# Shaping a nanobody against an acyl carrier protein

A serine at the start of a helix marks the site on our target, an acyl carrier protein from Actinomycetes: in this family, that serine carries the phosphopantetheine arm. The binder is a nanobody, numbered sequentially along its chain rather than by an antibody scheme. All structures and binding effects here come from computation, not experiment.

Target sequence: MWDAQFEDILRGFLPFIEPDEELGADASLRDLGLDSLGTVELLALLEGTYGVRFVDDALTMETFATPATLWKTLTQMT

Starting nanobody: QVQLQESGGGLVQAGGSLRLSCAASGTISDLRIMGWYRQAPGKERELVAGITRSGFTGYADSVKGRFTISRDNAKNTVYLQMNSLKPEDTAVYYCAVSEVDRYSGRRLVLYWGQGTQVTVSS

Modelled complex:
């Protein structure tokens, strides 16, 4: 399970999730409205917020598939 | 203080290609996102492509598969390769440096270039 800061950030890039809708670990971020430009901005914000840098293996389509895969990748960069 | 200078715009027939360049000068020690925006007559300026410090790229749906953003860190320059151009791509194209505000989550453009005209004729 991810922390509250991660969820707050991620929800800001998901226009199709309702404010009271649960963010499921396996939910498709693309189906919730994360597009290519949004992914660029999300990556920059996560790098800045958590003081990390996503390296080559972290920059795959699988990384941004679900909240769980993104969180797993983020924690591996720390 | 960062200064951005675009070049490479011009007139081209539909289906053609152009390559835009954006040379950055000044202190860019922590450049976050570089991107290309465009503004067609009577429309708001829109982001069409962005690239992060780490080289991750993103595109608006309207240009995906046709435009490619890249950067040359040694020259401090960002490029936009525009292929399969359509008349609806006609706009002034602006280079920009931006960040996402950690508190609001909103995109904040820190620096704009002066713009370069791209005109695509049918």
């Amino acid at each position: 399970m991810w922390d509250a800061q991660f969820e707050d950030i991620l929800r800001g890039f998901l226009p199709f999730i309702e404010p009271d809708e649960e963010l499921g670990a396996d939910a498709s971020l693309r189906d919730l409205g994360l597009d290519s430009l949004g992914t660029v901005e999300l990556l920059a914000l996560l790098e800045g917020t958590y003081g990390v840098r996503f390296v080559d293996d972290a920059l795959t389509m699988e990384t941004f598939a679900t909240p769980a895969t993104l969180w797993k990748t983020l924690t591996q960069m720390t | 203080q960062v200064q951005l200078q675009e070049s490479g715009g011009g007139l081209v027939q539909a289906g053609g290609s152009l390559r835009l360049s954006c040379a950055a000068s000044g202190t860019i020690s922590d450049l976050r996102i570089m991107g290309w925006y465009r503004q067609a007559p009577g429309k708001e300026r829109e982001l069409v492509a962005g690239i992060t410090r780490s080289g991750f790229t993103g595109y608006a749906d309207s240009v995906k598969g046709r435009f490619t953003i890249s950067r040359d860190n040694a020259k401090n320059t960002v490029y936009l390769q525009m292929n399969s151009l359509k008349p609806e791509d006609t706009a002034v194209y602006y280079c920009a440096v931006s960040e996402v505000d950690r508190y609001s989550g909103r995109r904040l453009v820190l620096y704009w270039g002066q713009g370069t005209q791209v005109t695509v004729s049918s």

Each design is built from, and compared with, the best so far, which we call the reference. Substitutions are always in the binder.

## F56M + G58N

In the binder's CDR2, Phe56 rests against target Thr39, Val40, Leu43, Leu59 and Phe64, while Gly58 grazes Ser36, Leu37 and Val40. What happens with methionine and asparagine in their places?

Predicted affinity is lower, and no reliable pose emerges. Methionine keeps the hydrophobic character, so crowding by the new side chain at 58 is a plausible cause, though the pair cannot be separated.

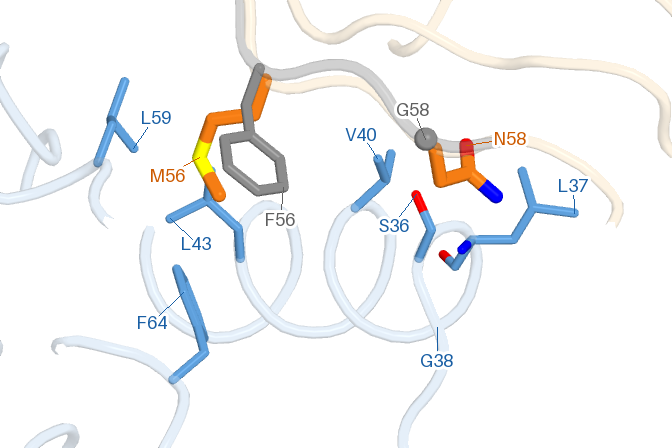
F56M + G58N laid onto the reference pose near target Ser36, Val40 and Leu43, with old side chains gray, new ones orange and target residues blue. Throughout, dashed lines are the polar contacts of just the one model drawn; the text goes by what most predictions agree on, which may be fewer bonds.

## I33T + G58D

Binder Ile33, in CDR1, lies against target Val40, Glu41 and Ala44. How does threonine fare there, with aspartate replacing Gly58 beside the target's Ser36?

This is a predicted loss, with no dependable placement. Threonine offers less nonpolar surface, and aspartate may bring a charge against target Leu37 and Val40. Either could be costly.

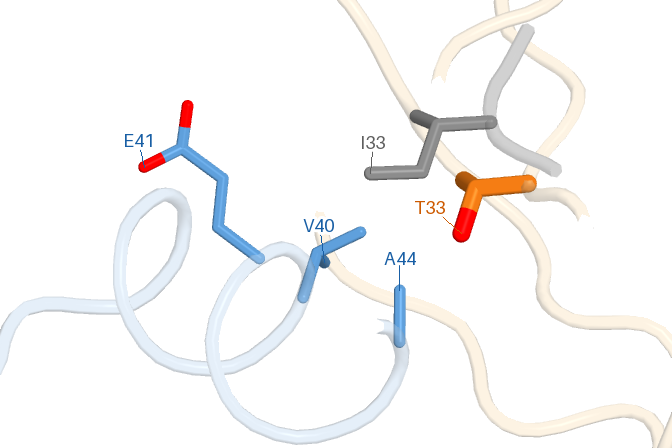
I33T beside target Val40, Glu41 and Ala44.

## I33G + F56L + V100W

Binder Ile33 and Phe56 both contact target Val40, and Val100 in CDR3 meets Glu41 and Leu45. What if the first two shrink and the third grows?

Predicted affinity falls, and the binder's position becomes uncertain. Glycine removes a packing side chain and tryptophan may need more room, but no single substitution can be blamed.

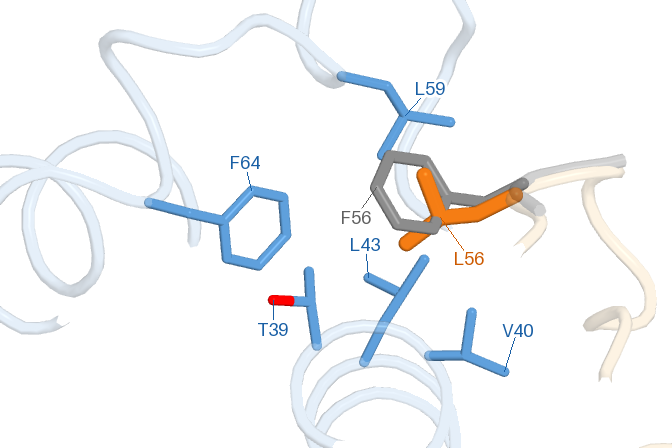
F56L among target Thr39, Val40, Leu43, Leu59 and Phe64.

## I33R + V100H + R102N

Binder Ile33 and Val100 flank the target's Glu41, while Arg102 brushes its Leu45, Gly48 and Thr49. How do arginine, histidine and asparagine serve here?

They bring a predicted loss and no trustworthy pose. Arginine could in principle pair with the glutamate, but may be too long and polar for a space shared with target Val40 and Ala44.

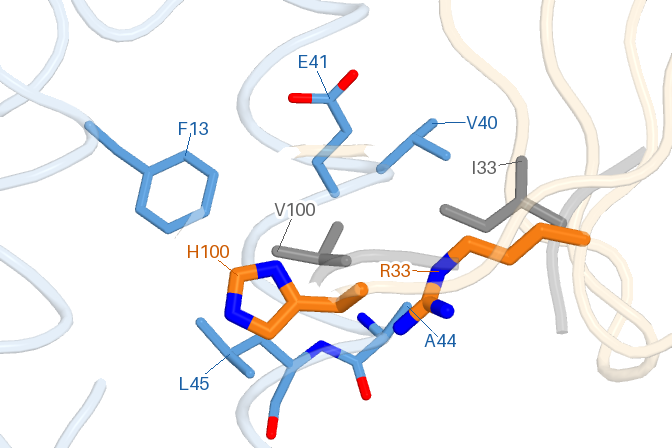
I33R + V100H laid onto the reference pose near target Val40, Glu41, Ala44 and Leu45.

## I33V + T57Q + V100T

Binder Thr57, in CDR2, only skims target Ser36 and Val40. What follows if it becomes glutamine, while Ile33 and Val100, on either side of target Glu41, become valine and threonine?

Predicted affinity is about the same, so the reference stays. Val33 keeps target Val40 and Glu41 but loses Ala44, Gln57 remains peripheral, and Thr100 shifts to target Phe13. Binder Leu31 and Thr52 pick up target Leu45 and Ala44, and binder Ser54 hydrogen-bonds to Glu47, perhaps offsetting the lost packing.

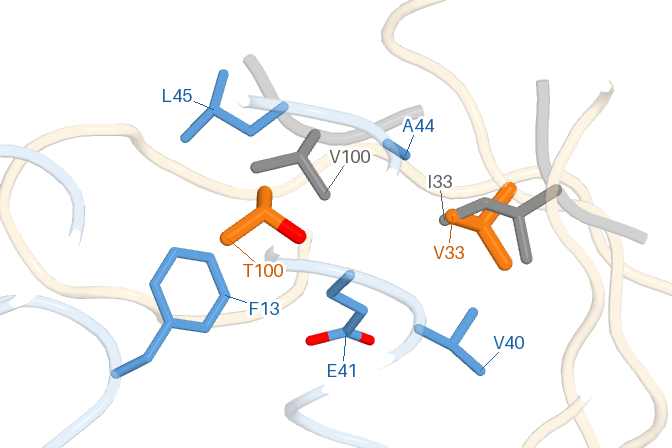
I33V + V100T with target Phe13, Val40, Glu41, Ala44 and Leu45.

## R53W + V100F + D101L

The binder's Arg53, in CDR2, sits near a like charge, the target's own Arg53. Binder Val100 contacts target Glu41 and Leu45, and Asp101 grazes Leu45. What do larger or less polar residues do at these positions?

Predicted affinity hardly moves, and the reference stands. Trp53 lies against the target arginine, but Phe100 only brushes Gly48, and Leu101 only Glu41 and Leu45. Binder Ile33 also loses target Glu41, and Phe56 loses Phe64. Relief of repulsion may be cancelled by looser packing.

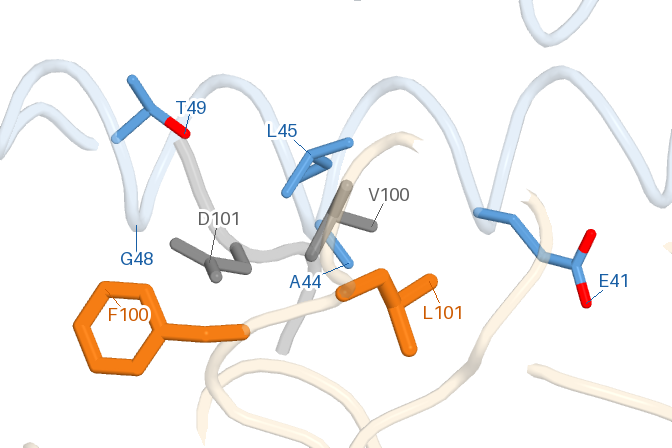
V100F + D101L, with the old binder laid onto the new pose, near target Glu41, Leu45 and Gly48.

## T57L + Y59M + R107K

Binder Thr57 lightly touches target Ser36, and Tyr59 makes a backbone hydrogen bond with that serine. In CDR3, Arg107 forms a salt bridge with target Glu41. Can leucine, methionine and lysine stand in?

Predicted affinity is lower, with no settled pose. Methionine keeps a backbone and lysine a charge, so the cause is unclear; the shapes of the original side chains may matter.

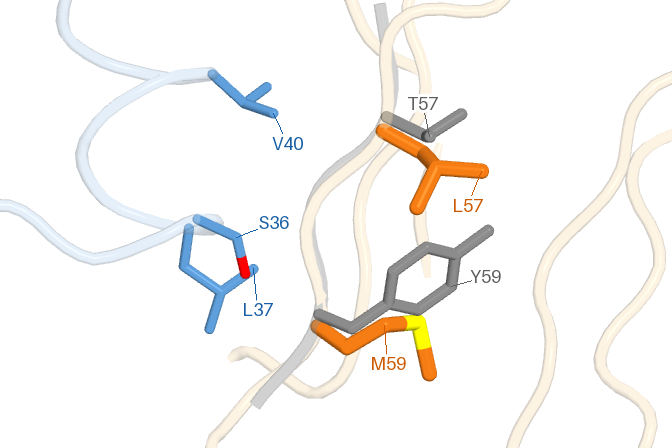
Y59M + T57L near target Ser36, Leu37 and Val40.

## T52V + F56L

Binder Thr52, in CDR2, presses on target Val40, and Phe56 covers the patch around Leu43. What comes of making both aliphatic?

The result is a predicted gain, and this design becomes the reference. Val52 lightly touches target Val40 and Leu43. Leu56 keeps Thr39, Val40, Leu43 and Phe64 while giving up Leu59, and binder Leu31 now reaches target Glu47. The pair may fit this nonpolar face more comfortably. Notice that F56L also appeared in a losing combination: its partners matter.

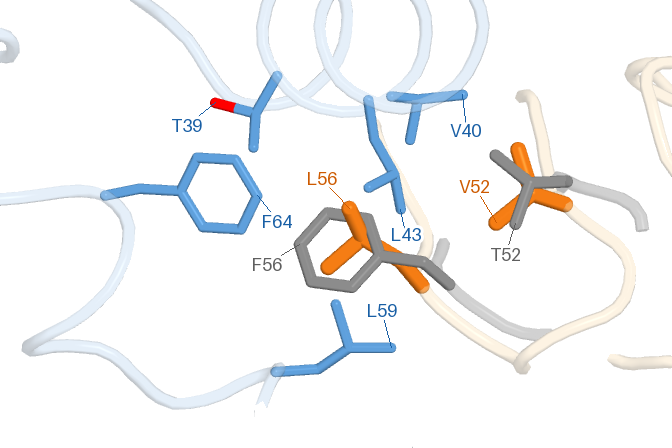
F56L + T52V against target Thr39, Val40, Leu43, Leu59 and Phe64.

## D30R + S98W + S104G

In the reference, CDR1's Asp30 forms a salt bridge with target Arg53, while CDR3's Ser98 and Ser104 make no lasting contact. What happens when the charge is reversed and both serines are replaced?

Predicted affinity is higher, and the reference takes on all three. Trp98 hydrogen-bonds to target Glu41, and Gly104 grazes Gly12. Binder Arg102 gains a hydrogen bond to target Gln5, and Arg107 gains packing against Glu41. Arg30 now faces a like charge, so the CDR3 contacts may be outweighing a cost there.

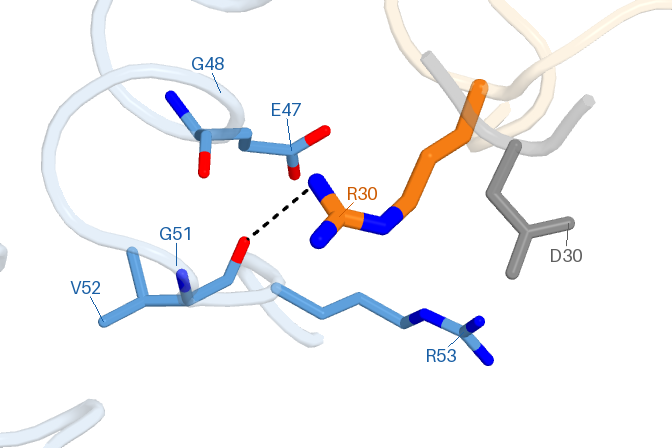
D30R near target Glu47, Gly48 and Arg53.

## R102W + G104S

Binder Arg102 hydrogen-bonds to target Gln5, and Gly104 just reaches Gly12. How do tryptophan and a restored serine compare?

The predicted loss is large. Trp102 lies against target Gln5, Ile9 and Leu45, and binder Val52 firms up on Val40, but the hydrogen bond is gone and Ser104 makes no lasting contact. Added packing apparently cannot replace that bond, glycine's flexibility, or both.

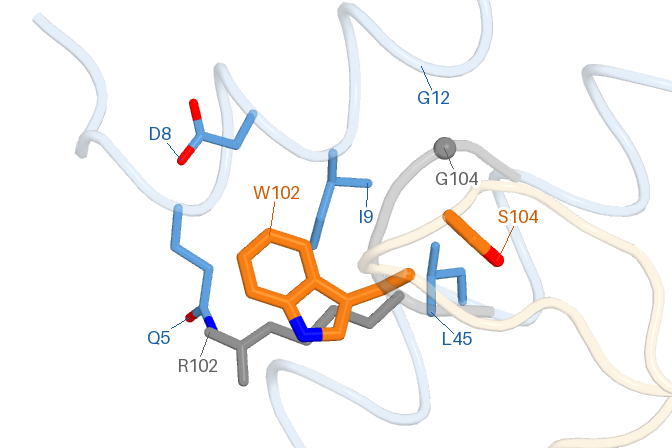
R102W + G104S near target Gln5, Ile9, Gly12 and Leu45.

## R30K + I33R

Binder Arg30 lies near target Arg53, and Ile33 sits on Val40, Glu41 and Ala44. What do lysine and arginine do in their places?

Predicted affinity drops steeply, and no convincing pose remains. Lysine preserves the charge at 30, so suspicion falls on Arg33, which again puts a long, charged side chain on a partly nonpolar patch.

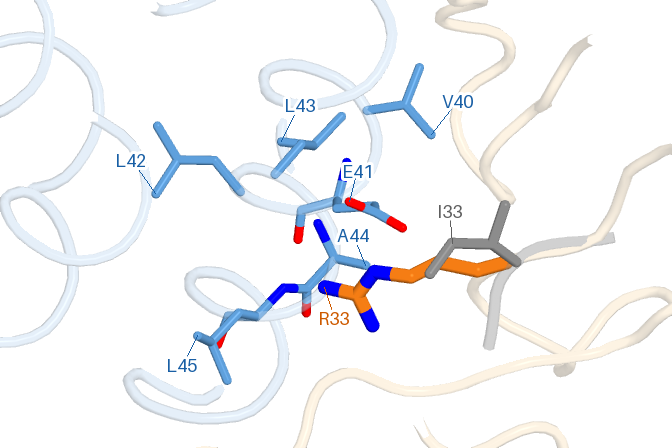
I33R laid onto the reference pose near target Val40, Glu41 and Ala44.

## G58L

Binder Gly58 skims target Ser36, Leu37 and Val40. With those nonpolar neighbors, what does leucine alone achieve?

It causes a large predicted loss and leaves the pose unresolved. Asparagine and aspartate here also accompanied losses, which suggests that the trouble is having a side chain at all, whether through crowding or backbone strain.

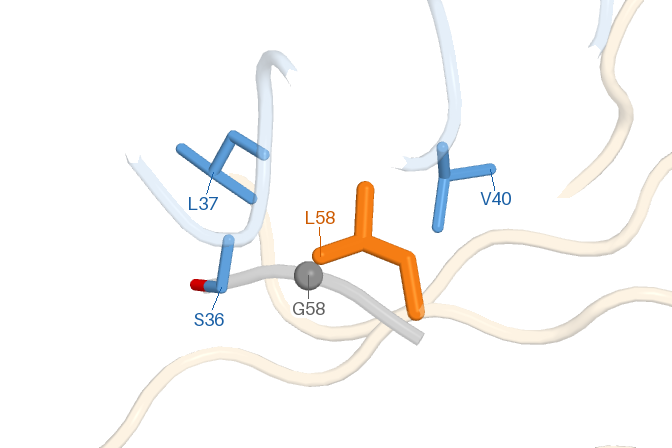
G58L beside target Ser36, Leu37 and Val40.

## G105R + R107P

In CDR3, Gly105 brushes target Phe13, and Arg107 both lies against Glu41 and pairs with its charge. What if arginine moves to 105 and proline takes 107?

Predicted affinity is much lower. Arg105 only grazes target Gly12, and Pro107 keeps a faint touch on Glu41 without the salt bridge. Binder Leu31 loses target Gly48, Arg102 loses Gln5, and Arg30 leaves the target's Arg53. The missing salt bridge and a reshaped loop probably both contribute.

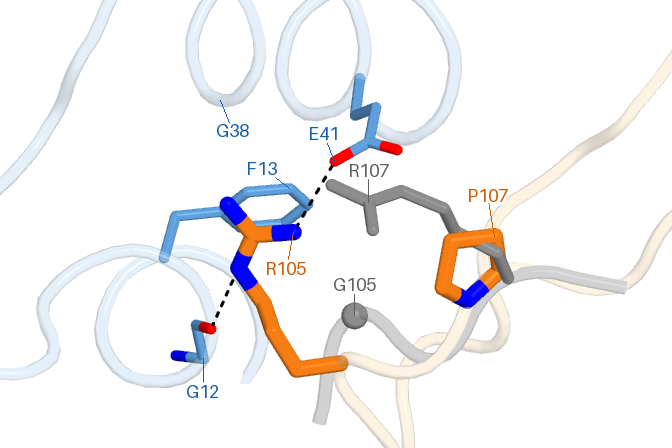
G105R + R107P near target Gly12, Phe13 and Glu41.

## L31V + S54N + L56N

Binder Leu31 rests on target Gly48, Ser54 skims Leu43, Phe54, Asp56 and Leu59, and Leu56 covers Thr39, Val40 and Leu43. How do a valine and two asparagines fare?

A large predicted loss follows, with no credible placement. Asn56 resembles leucine in size, but its amide would lack good partners on this mostly nonpolar patch. The other substitutions may share the blame.

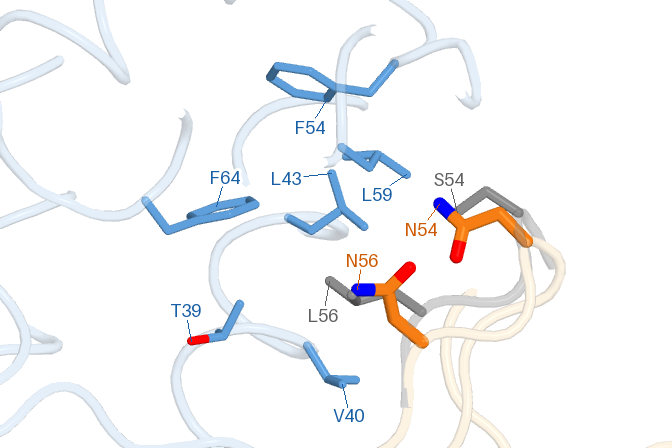
L56N + S54N near target Thr39, Val40, Leu43 and Leu59.

## L56P + G58K

Binder Leu56 and Gly58 border target Val40, one toward Leu43 and the other toward Ser36. What do proline and lysine bring?

Predicted affinity is far lower, and the pose is undetermined. Proline may distort CDR2, while lysine adds bulk where leucine alone was already costly.

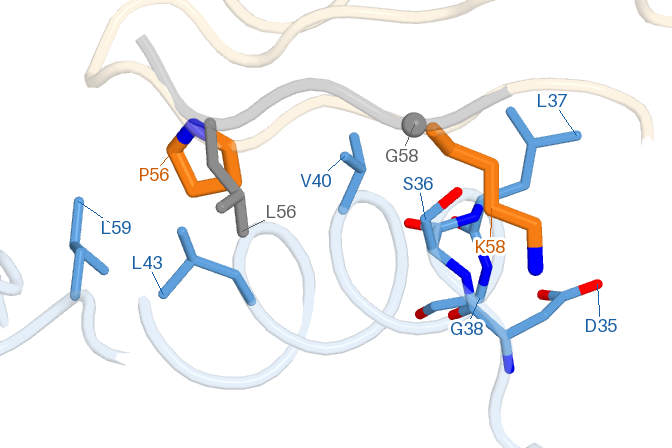
L56P + G58K laid onto the reference pose near target Ser36, Leu37, Val40 and Leu43.

## R32Y

Binder Arg32, in CDR1, has no persistent contact with the target. Does tyrosine there make a difference?

It gives a predicted gain and becomes the reference. Tyr32 makes no lasting contact either, so the contacts do not explain the result. An effect on loop shape is possible.

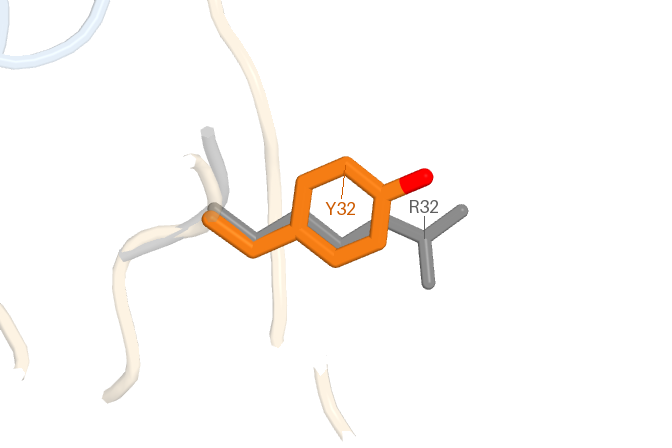
R32Y, with no target residue close enough to be drawn.

## The resulting design

The best design carries D30R + R32Y + T52V + F56L + S98W + S104G. Its predicted affinity is far higher than that of the start, and its interface is modelled with confidence.

Its sequence: QVQLQESGGGLVQAGGSLRLSCAASGTISRLYIMGWYRQAPGKERELVAGIVRSGLTGYADSVKGRFTISRDNAKNTVYLQMNSLKPEDTAVYYCAVWEVDRYGGRRLVLYWGQGTQVTVSS

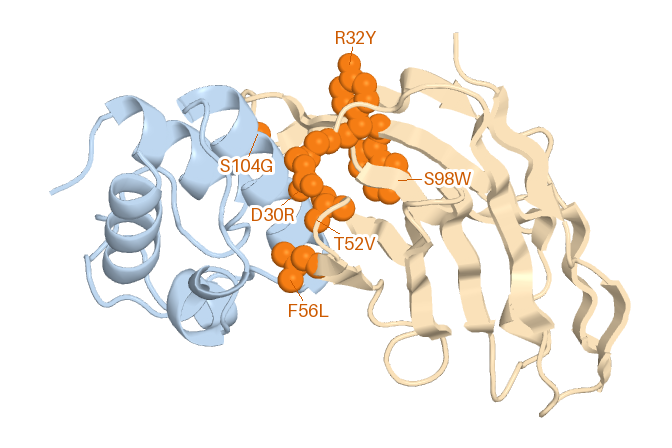
The whole complex, with the target pale blue, the binder pale orange and side chains that differ from the start as orange spheres.

## What does this target want from a binder?

The predictions favor compact, nonpolar side chains along the target helix from Ser36 to Gly48. Binder Ile33 covers target Val40 and Ala44, Leu56 covers Thr39, Val40 and Leu43, and Val100 meets Glu41 and Leu45. Binder Leu31 and framework Leu47 hold the ends, at target Gly48 and Leu37. Positions 33 and 100 allow some variation: Val33, Thr100 and Phe100 all appear in designs with little predicted change.

Among polar contacts, the predictions favor Arg107 for a salt bridge and Trp98 for a hydrogen bond to target Glu41, with Tyr59 keeping its backbone hydrogen bond to Ser36. They also favor Gly58 and Tyr32, each supported by a lone substitution, and keeping Arg102 and Gly104 together.

They disfavor every side chain tried at binder position 58, and combinations that put arginine, threonine or glycine at 33, put asparagine or proline at 56, or replace Arg107. Like charges remain between binder Arg30 and target Arg53, and between binder Asp61 and target Asp35, so some repulsion at the edges appears tolerable in the modelled complex.